Researcher: A phenylalanine on a helix, with a second phenylalanine and a methionine in the loop beside it, marks this site on the spore protease YyaC from Proteinivoraceae.

The target sequence is: MLSFFSKPDKKLYSNRVDCSSSNCYFTLKNNLLDYIHTVKTDWSDIVIMCIGTDRSTGDSLGPLVGSKIERLNDLDNIHVMGTLDDPVHAANLEEKLESIPKLKNPLVIAIDACLGSMDNVSTVSVGIGSLKPGAGVKKNLPEVGHIYITGVVNVGGFMEYFVLQNTRLAIVMKMANVIAKALESTVLDLTLLNTKKKA

The starting minibinder, 82 residues long, is: MSEEEIAKKTIDELIEEAGGDDEIFFAYLFKHIKSNYPNKSLSEKVKLAKKWFRKHIRKKGEEVDEEKEAPYFEYFAILMGQ

This is the structural model for those sequences.
Amino acid sequence: MLSFFSKPDKKLYSNRVDCSSSNCYFTLKNNLLDYIHTVKTDWSDIVIMCIGTDRSTGDSLGPLVGSKIERLNDLDNIHVMGTLDDPVHAANLEEKLESIPKLKNPLVIAIDACLGSMDNVSTVSVGIGSLKPGAGVKKNLPEVGHIYITGVVNVGGFMEYFVLQNTRLAIVMKMANVIAKALESTVLDLTLLNTKKKA
Amino acid sequence: MSEEEIAKKTIDELIEEAGGDDEIFFAYLFKHIKSNYPNKSLSEKVKLAKKWFRKHIRKKGEEVDEEKEAPYFEYFAILMGQ
Repeated sequence: MLSFFSKPDKKLYSNRVDCSSSNCYFTLKNNLLDYIHTVKTDWSDIVIMCIGTDRSTGDSLGPLVGSKIERLNDLDNIHVMGTLDDPVHAANLEEKLESIPKLKNPLVIAIDACLGSMDNVSTVSVGIGSLKPGAGVKKNLPEVGHIYITGVVNVGGFMEYFVLQNTRLAIVMKMANVIAKALESTVLDLTLLNTKKKA
Repeated sequence: MSEEEIAKKTIDELIEEAGGDDEIFFAYLFKHIKSNYPNKSLSEKVKLAKKWFRKHIRKKGEEVDEEKEAPYFEYFAILMGQ
């Protein structure tokens, strides 16, 4: 069994927080800032890749986040990809990824739903590393991102398409709201920090 | 098939509609029980699910296999209890 924590010159940080916790927003924001500064000292652009579709409630976490923060596209060098109207999913993921290498030094944050253990339903994880898209989706999709955010929307391990279709929207919306808020605040802080460095 | 259609059909009709597919019949059964028996306890709903899933298995000429069926009832209980 390989261990991520045995690699001496690369750190893999992750943290899981319950979305119902009163400190969920602040924990996510602090983890995002900490992990971004750990993995990258500078960046030319921020890409936020929100993976999923609205074909089932359980797969809608990414595009819900993307739609909530898409106004960040109005900022220079900020790119929100994946919304309810223009989703990023298995059929177009590789095409969407082709534009990213053309940026000089992108910081890529990937968001997706997943299925997990019953005890972890309604939790959000953030960490350093790439994301393998989609619980229950074929694993031939490319890995995405430097920083990942995943939400456990329901239990996994059996009949994943049925489980995703029977996932309560309320759980998904609660996670989407807090993730969107944390991302928006993080991006604004990073943008403000870059302005101070140049001044 | 809509949830209203599933709720109105008998179990025998749903078995026929599923065409021997365990996952399709499970989906029909879940929606049927959820719609028609909202006031039964979770335990009672699981008992109905076991009874009717096994009827589906026998109607397609198979014997009940407790190992194969266990995930269906475990996940039925989890999802129905949400």

How do they meet?

Modeller: Every structure and outcome here is computed, and none is measured. The binder's helix 3 lies against that phenylalanine, target Phe162, and against Met159. Its helix 5 covers a hydrophobic patch including target Met118, Val155, Phe158 and Val163. Residues numbered above 82 are always the target's.

Researcher: Is p.Ala27Gln tolerated without loss of predicted affinity?

Modeller: Yes, and predicted affinity even improves. Ala27, in helix 3, touches only target Phe162, whereas glutamine also reaches Met159, probably thanks to its length. Binder Tyr75 also gains contact with Val163. This variant becomes the current lead.

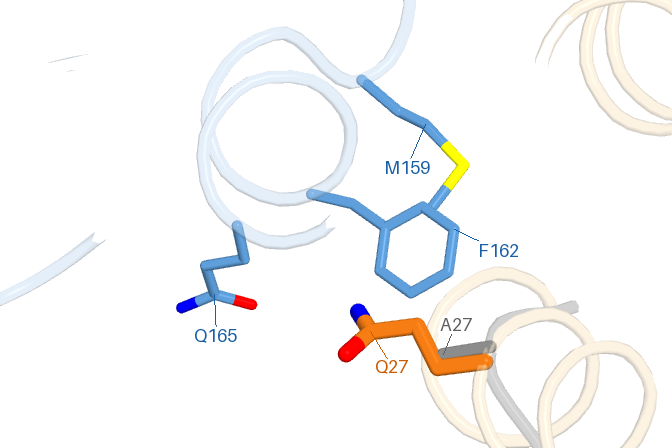
The p.Ala27Gln mutation, with the old side chain gray, the new one orange, and target Met159, Phe162 and Gln165 blue. Each close-up shows one of several predicted models, with close polar atoms joined by dashes; the text goes by what most predictions agree on, which may be fewer bonds.

Researcher: True or false: adding p.Tyr72Phe and p.Tyr75Trp weakens predicted binding.

Modeller: True, it is predicted to be far weaker. In helix 5, Tyr72 rests on target Phe158 and Met159, while Tyr75 touches Val155, Phe158 and Val163 and hydrogen-bonds to the Gly156 backbone. The variant cannot be placed reliably, and neither mutation can be singled out.

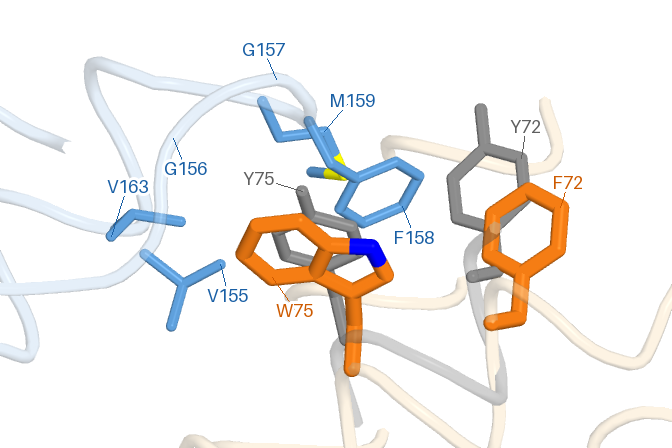
Mutations p.Tyr72Phe and p.Tyr75Trp beside target Val155 through Met159 and Val163.

Researcher: Should p.Phe26Leu with p.Phe30Gln be expected to bind worse than the current lead?

Modeller: Yes, far worse by prediction. Both helix 3 rings meet target Phe162, with Phe26 also touching Met159 and Phe30 touching Asn166. No dependable complex emerges without them, which suggests that aromatic packing matters at one or both positions.

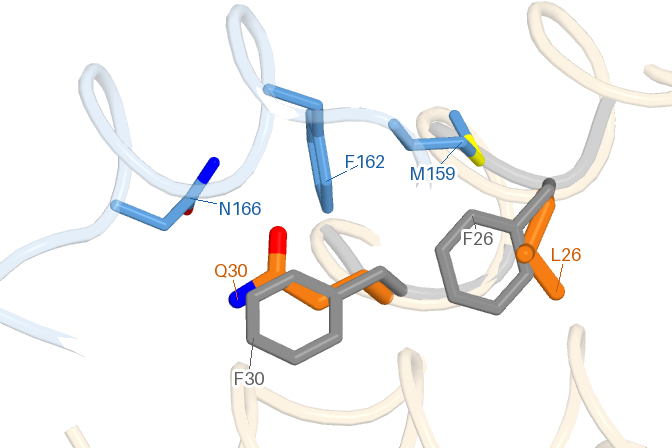
Mutations p.Phe26Leu and p.Phe30Gln overlaid on the earlier pose, with target Met159, Phe162 and Asn166.

Researcher: Could p.Phe30Leu with p.Tyr72Glu boost modelled binding?

Modeller: No, modelled binding falls sharply. The binder gives up one ring against target Phe162 and another against Phe158 and Met159, and its placement becomes uncertain. Burying a charge there may be costly, but this round cannot separate that from losing Phe30.

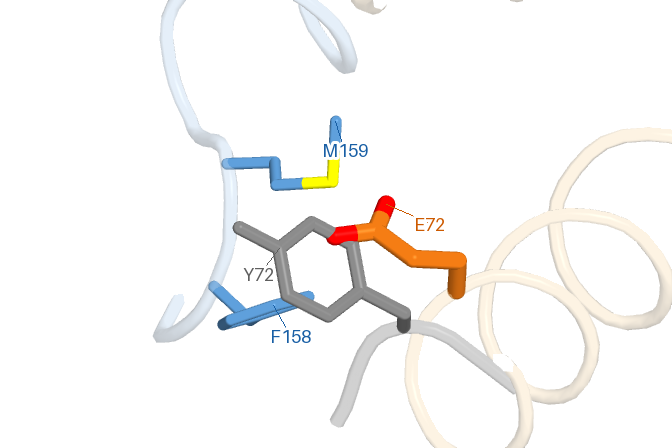
The p.Tyr72Glu mutation beside target Phe158 and Met159.

Researcher: Identify the impact of p.Glu23Trp with p.Tyr75Asn.

Modeller: Computed binding strength decreases greatly. Glu23, in helix 3, lies against target Met159, and Tyr75 covers hydrophobic side chains that a small polar asparagine may suit poorly. With no trustworthy bound structure, either mutation could be responsible.

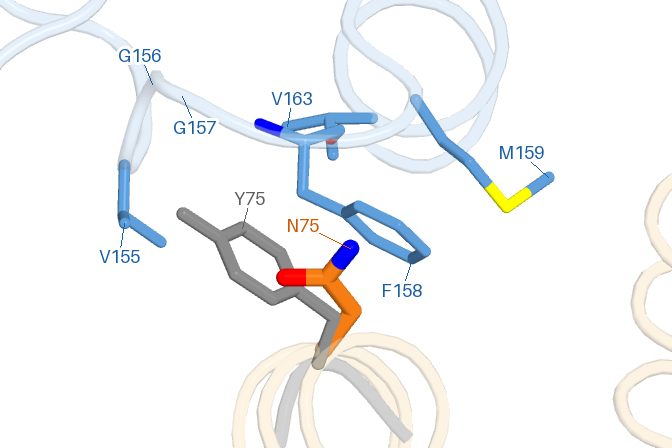
The p.Tyr75Asn mutation overlaid on the earlier pose, with target Val155 through Met159 and Val163.

Researcher: Would p.Phe26Val outcompete the current lead?

Modeller: No, it is predicted to lose. Valine keeps the contact with target Met159 but misses Phe162, and binder Gln27 loses Met159. The short side chain apparently cannot bridge the two target residues as the ring does.

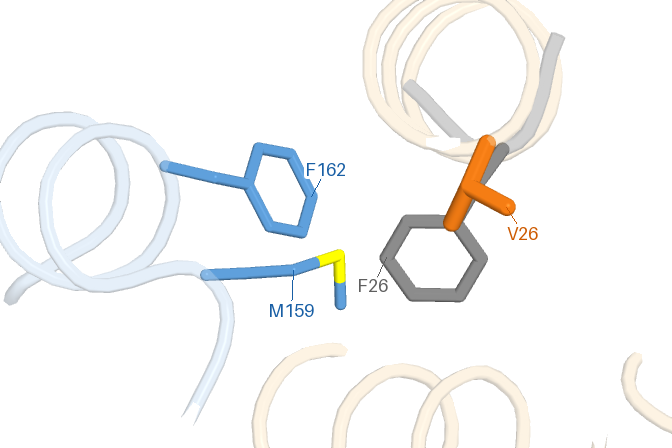
The p.Phe26Val mutation beside target Met159 and Phe162.

Researcher: Is p.Ser35Lys tolerated?

Modeller: Yes, with predicted affinity about unchanged. Neither side chain at this helix 3 position makes lasting contact with the target, which probably explains the indifference. The mutation is not carried forward.

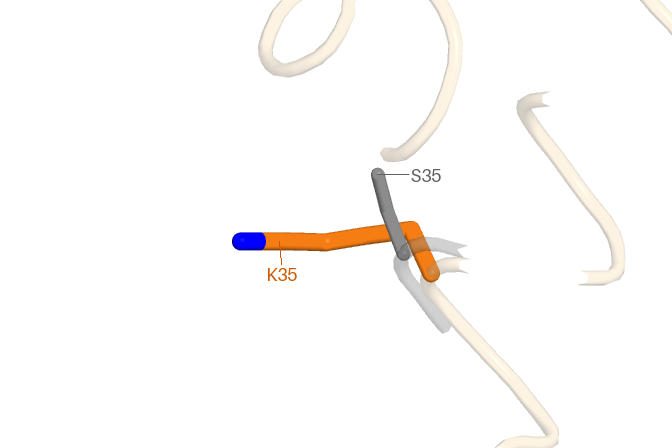
The p.Ser35Lys mutation, with no target residue near enough to draw.

Researcher: True or false: p.Glu23Met makes a weaker predicted binder.

Modeller: True, the predicted loss is large. Glu23 touches target Met159, and methionine might seem a natural partner, yet the variant has no convincing bound arrangement. The contacts do not explain why.

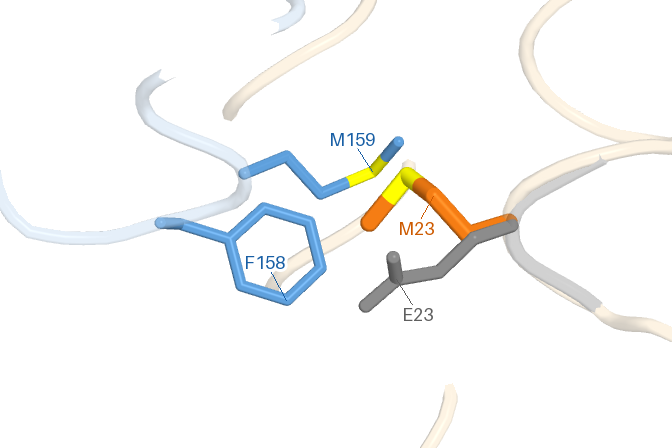
The p.Glu23Met mutation overlaid on the earlier pose, with target Phe158 and Met159.

Researcher: In deciding what to keep, should we expect p.Gln27Trp to bind worse than the current lead?

Modeller: Yes, predicted binding is far worse. Glutamine fits against target Met159 and Phe162, while tryptophan leaves the binder's position unresolved. Its bulky, rigid rings may be too much for this space, and Gln27 stays.

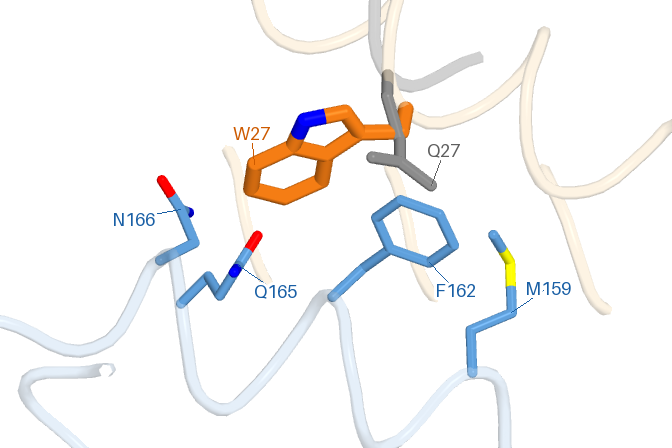
The p.Gln27Trp mutation beside target Met159, Phe162, Gln165 and Asn166.

Researcher: Could p.Pro71Lys with p.Tyr75Leu boost modelled binding?

Modeller: Yes, modelled binding improves greatly. In helix 5, Lys71 touches target Phe158 as proline does. Leu75 gives up Val155 and the Gly156 hydrogen bond, keeps Phe158 and Val163, and gains Met159. A compact hydrophobic side chain may nestle better here, though this round alone cannot assign credit. Both mutations join Gln27 in the current lead.

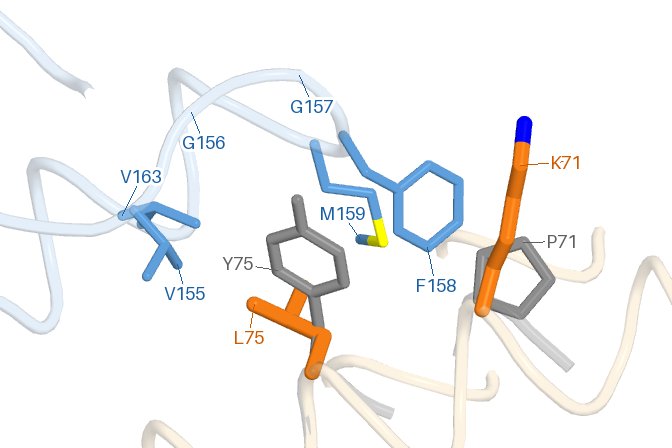
Mutations p.Pro71Lys and p.Tyr75Leu beside target Val155 through Met159 and Val163.

Researcher: What is the impact of p.Glu16Lys with p.Lys71Pro?

Modeller: Predicted binding strength is essentially unaffected. Position 16, in helix 2, has no stable target contact either way, and the restored proline still meets target Phe158. That points to Leu75 as the source of the previous gain. The current lead stands.

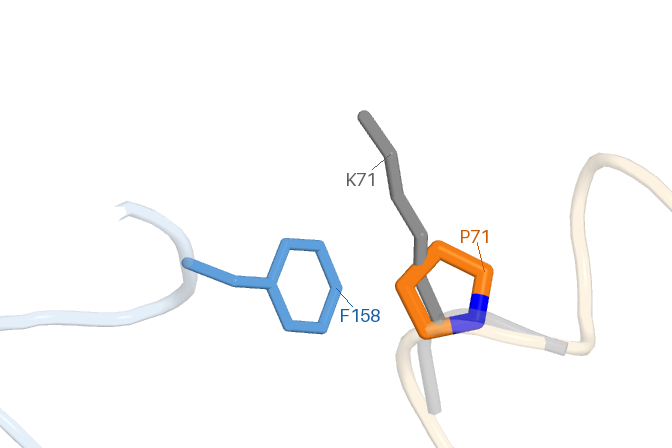
The p.Lys71Pro mutation beside target Phe158.

Researcher: Would p.Ile78Met with p.Gln82Asn outcompete the current lead?

Modeller: No, it is expected to lose by a wide margin. In helix 5, Met78 keeps isoleucine's contacts with target Met118 and Val155. The current lead's terminal Gln82 hydrogen-bonds to Asn154 and has both packing and a backbone hydrogen bond with Arg168. Asparagine retains only the packing, perhaps because it is shorter. Binder Leu79 also trades Val163 for Asn166, so the cause may be shared.

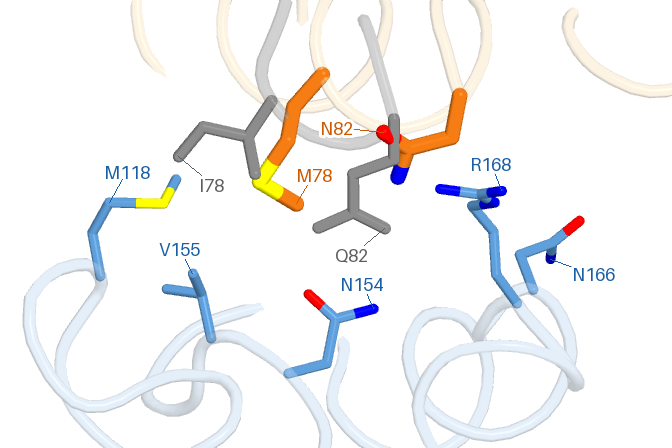
Mutations p.Ile78Met and p.Gln82Asn beside target Met118, Asn154, Val155, Asn166 and Arg168.

Researcher: Is p.Phe26Met with p.Gln82Asp tolerated?

Modeller: No, much predicted affinity is lost. Met26 touches target Met159 but misses Phe162, and Asp82 rests against Arg168 without either hydrogen bond. Any charge attraction to that arginine seems insufficient to compensate, as do added contacts from binder Phe30 and Leu79 to Asn166.

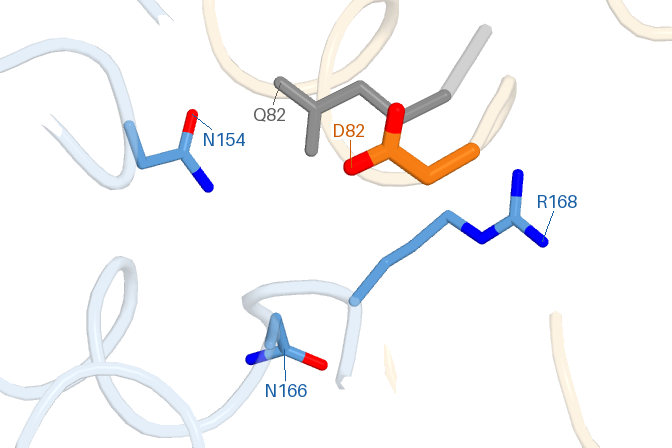
The p.Gln82Asp mutation beside target Asn154, Asn166 and Arg168.

Researcher: True or false: p.Phe26Leu with p.Gln82Asp weakens computed binding.

Modeller: True, computed binding is far weaker. Leucine keeps target Met159 and loses Phe162, like valine and methionine at this position. Asp82 again lacks both hydrogen bonds, while binder Phe30 gains Asn166. Each mutation's share of the loss is unknown.

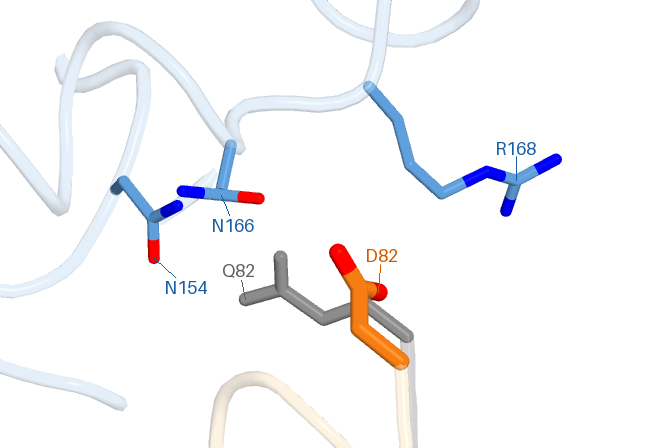
The p.Gln82Asp mutation, with target Asn154, Asn166 and Arg168 drawn.

Researcher: Should p.Gln27Met be expected to bind worse than the current lead?

Modeller: No, it is predicted to bind about equally. Methionine touches target Met159 and Phe162 just as glutamine does. Taken with alanine and tryptophan, this suggests that a long, slender shape matters more than the amide. Gln27 is retained.

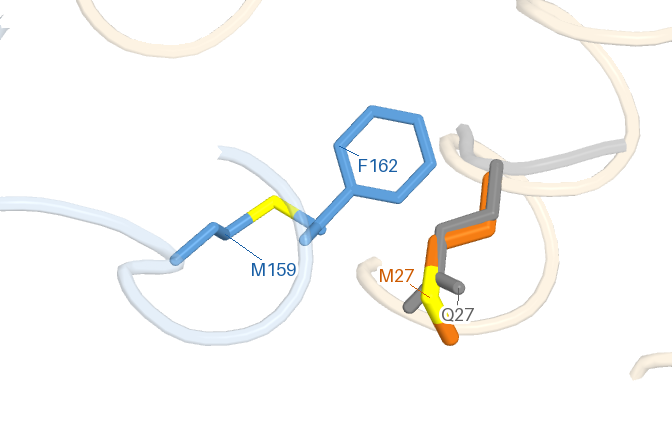
The p.Gln27Met mutation beside target Met159 and Phe162.

Researcher: Could p.Ile78Tyr with p.Gln82Ser boost predicted binding?

Modeller: No, predicted binding is reduced. Tyr78 still covers target Met118 and Val155, but Ser82 only grazes Arg168 and makes neither hydrogen bond, and binder Leu79 loses Val163. Serine's short reach plausibly contributes, although the tyrosine may too.

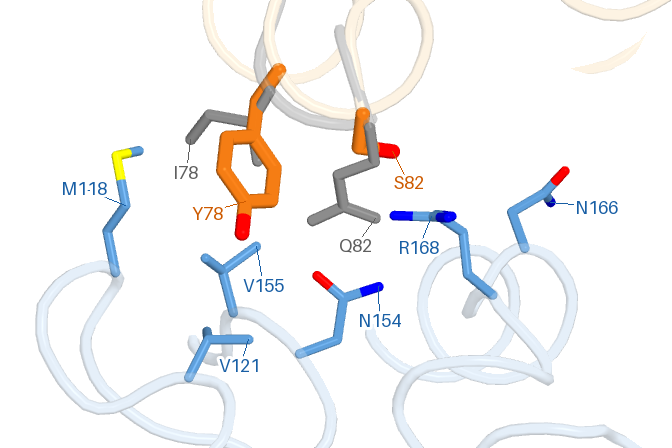
Mutations p.Ile78Tyr and p.Gln82Ser beside target Met118, Val121, Asn154, Val155, Asn166 and Arg168.

Researcher: Identify the impact of p.Lys71Pro with p.Phe73Tyr.

Modeller: Modelled binding strength barely shifts. Proline again preserves the contact with target Phe158, and neither ring at position 73 in helix 5 consistently reaches the target. Neither mutation is kept.

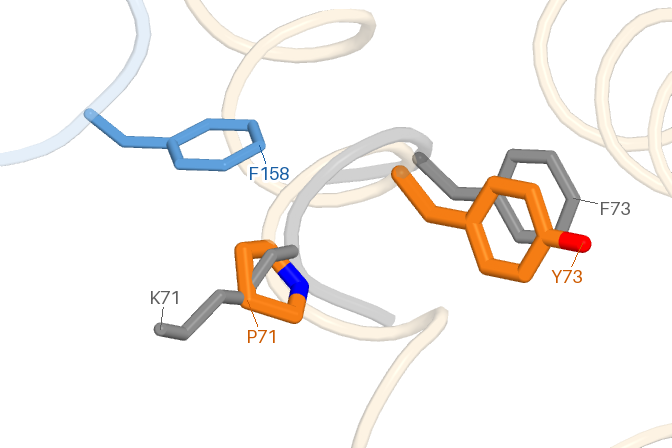
Mutations p.Lys71Pro and p.Phe73Tyr, with target Phe158.

Researcher: Which design comes out best overall?

Modeller: The one carrying p.Ala27Gln, p.Pro71Lys and p.Tyr75Leu. It is predicted to bind far better than the start, with a confidently modelled interface.

Its sequence is: MSEEEIAKKTIDELIEEAGGDDEIFFQYLFKHIKSNYPNKSLSEKVKLAKKWFRKHIRKKGEEVDEEKEAKYFELFAILMGQ

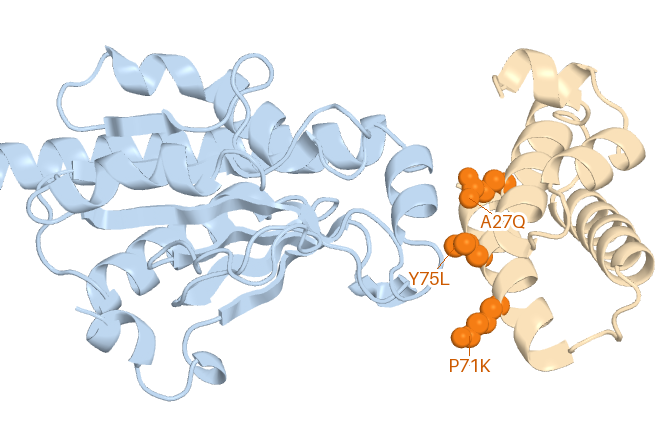
The whole final complex, with the target pale blue, the binder pale orange, and side chains that differ from the start as orange spheres.

Researcher: What does this target want from a binder?

Modeller: The predictions favor close packing around target Phe158, Met159 and Phe162, with hydrogen bonds at the edge. On binder helix 3, that means phenylalanine at 26 to bridge Met159 and Phe162, a slender glutamine or methionine at 27, and glutamate retained at 23. On helix 5, they favor leucine at 75, while 71 accepts proline or lysine.

They also support keeping aromatic Phe30 and Tyr72, hydrophobic Ile78, and Gln82 for its bonds to target Asn154 and Arg168, though that evidence comes only from paired mutations. Binder Leu79 sits against Phe162 and Val163 but is never varied.

The predictions argue against alanine or tryptophan at 27, methionine at 23, losing the ring at 26, and probably shortening 82. The mutations at 16, 35 and 73, outside the contact surface, appear to matter little.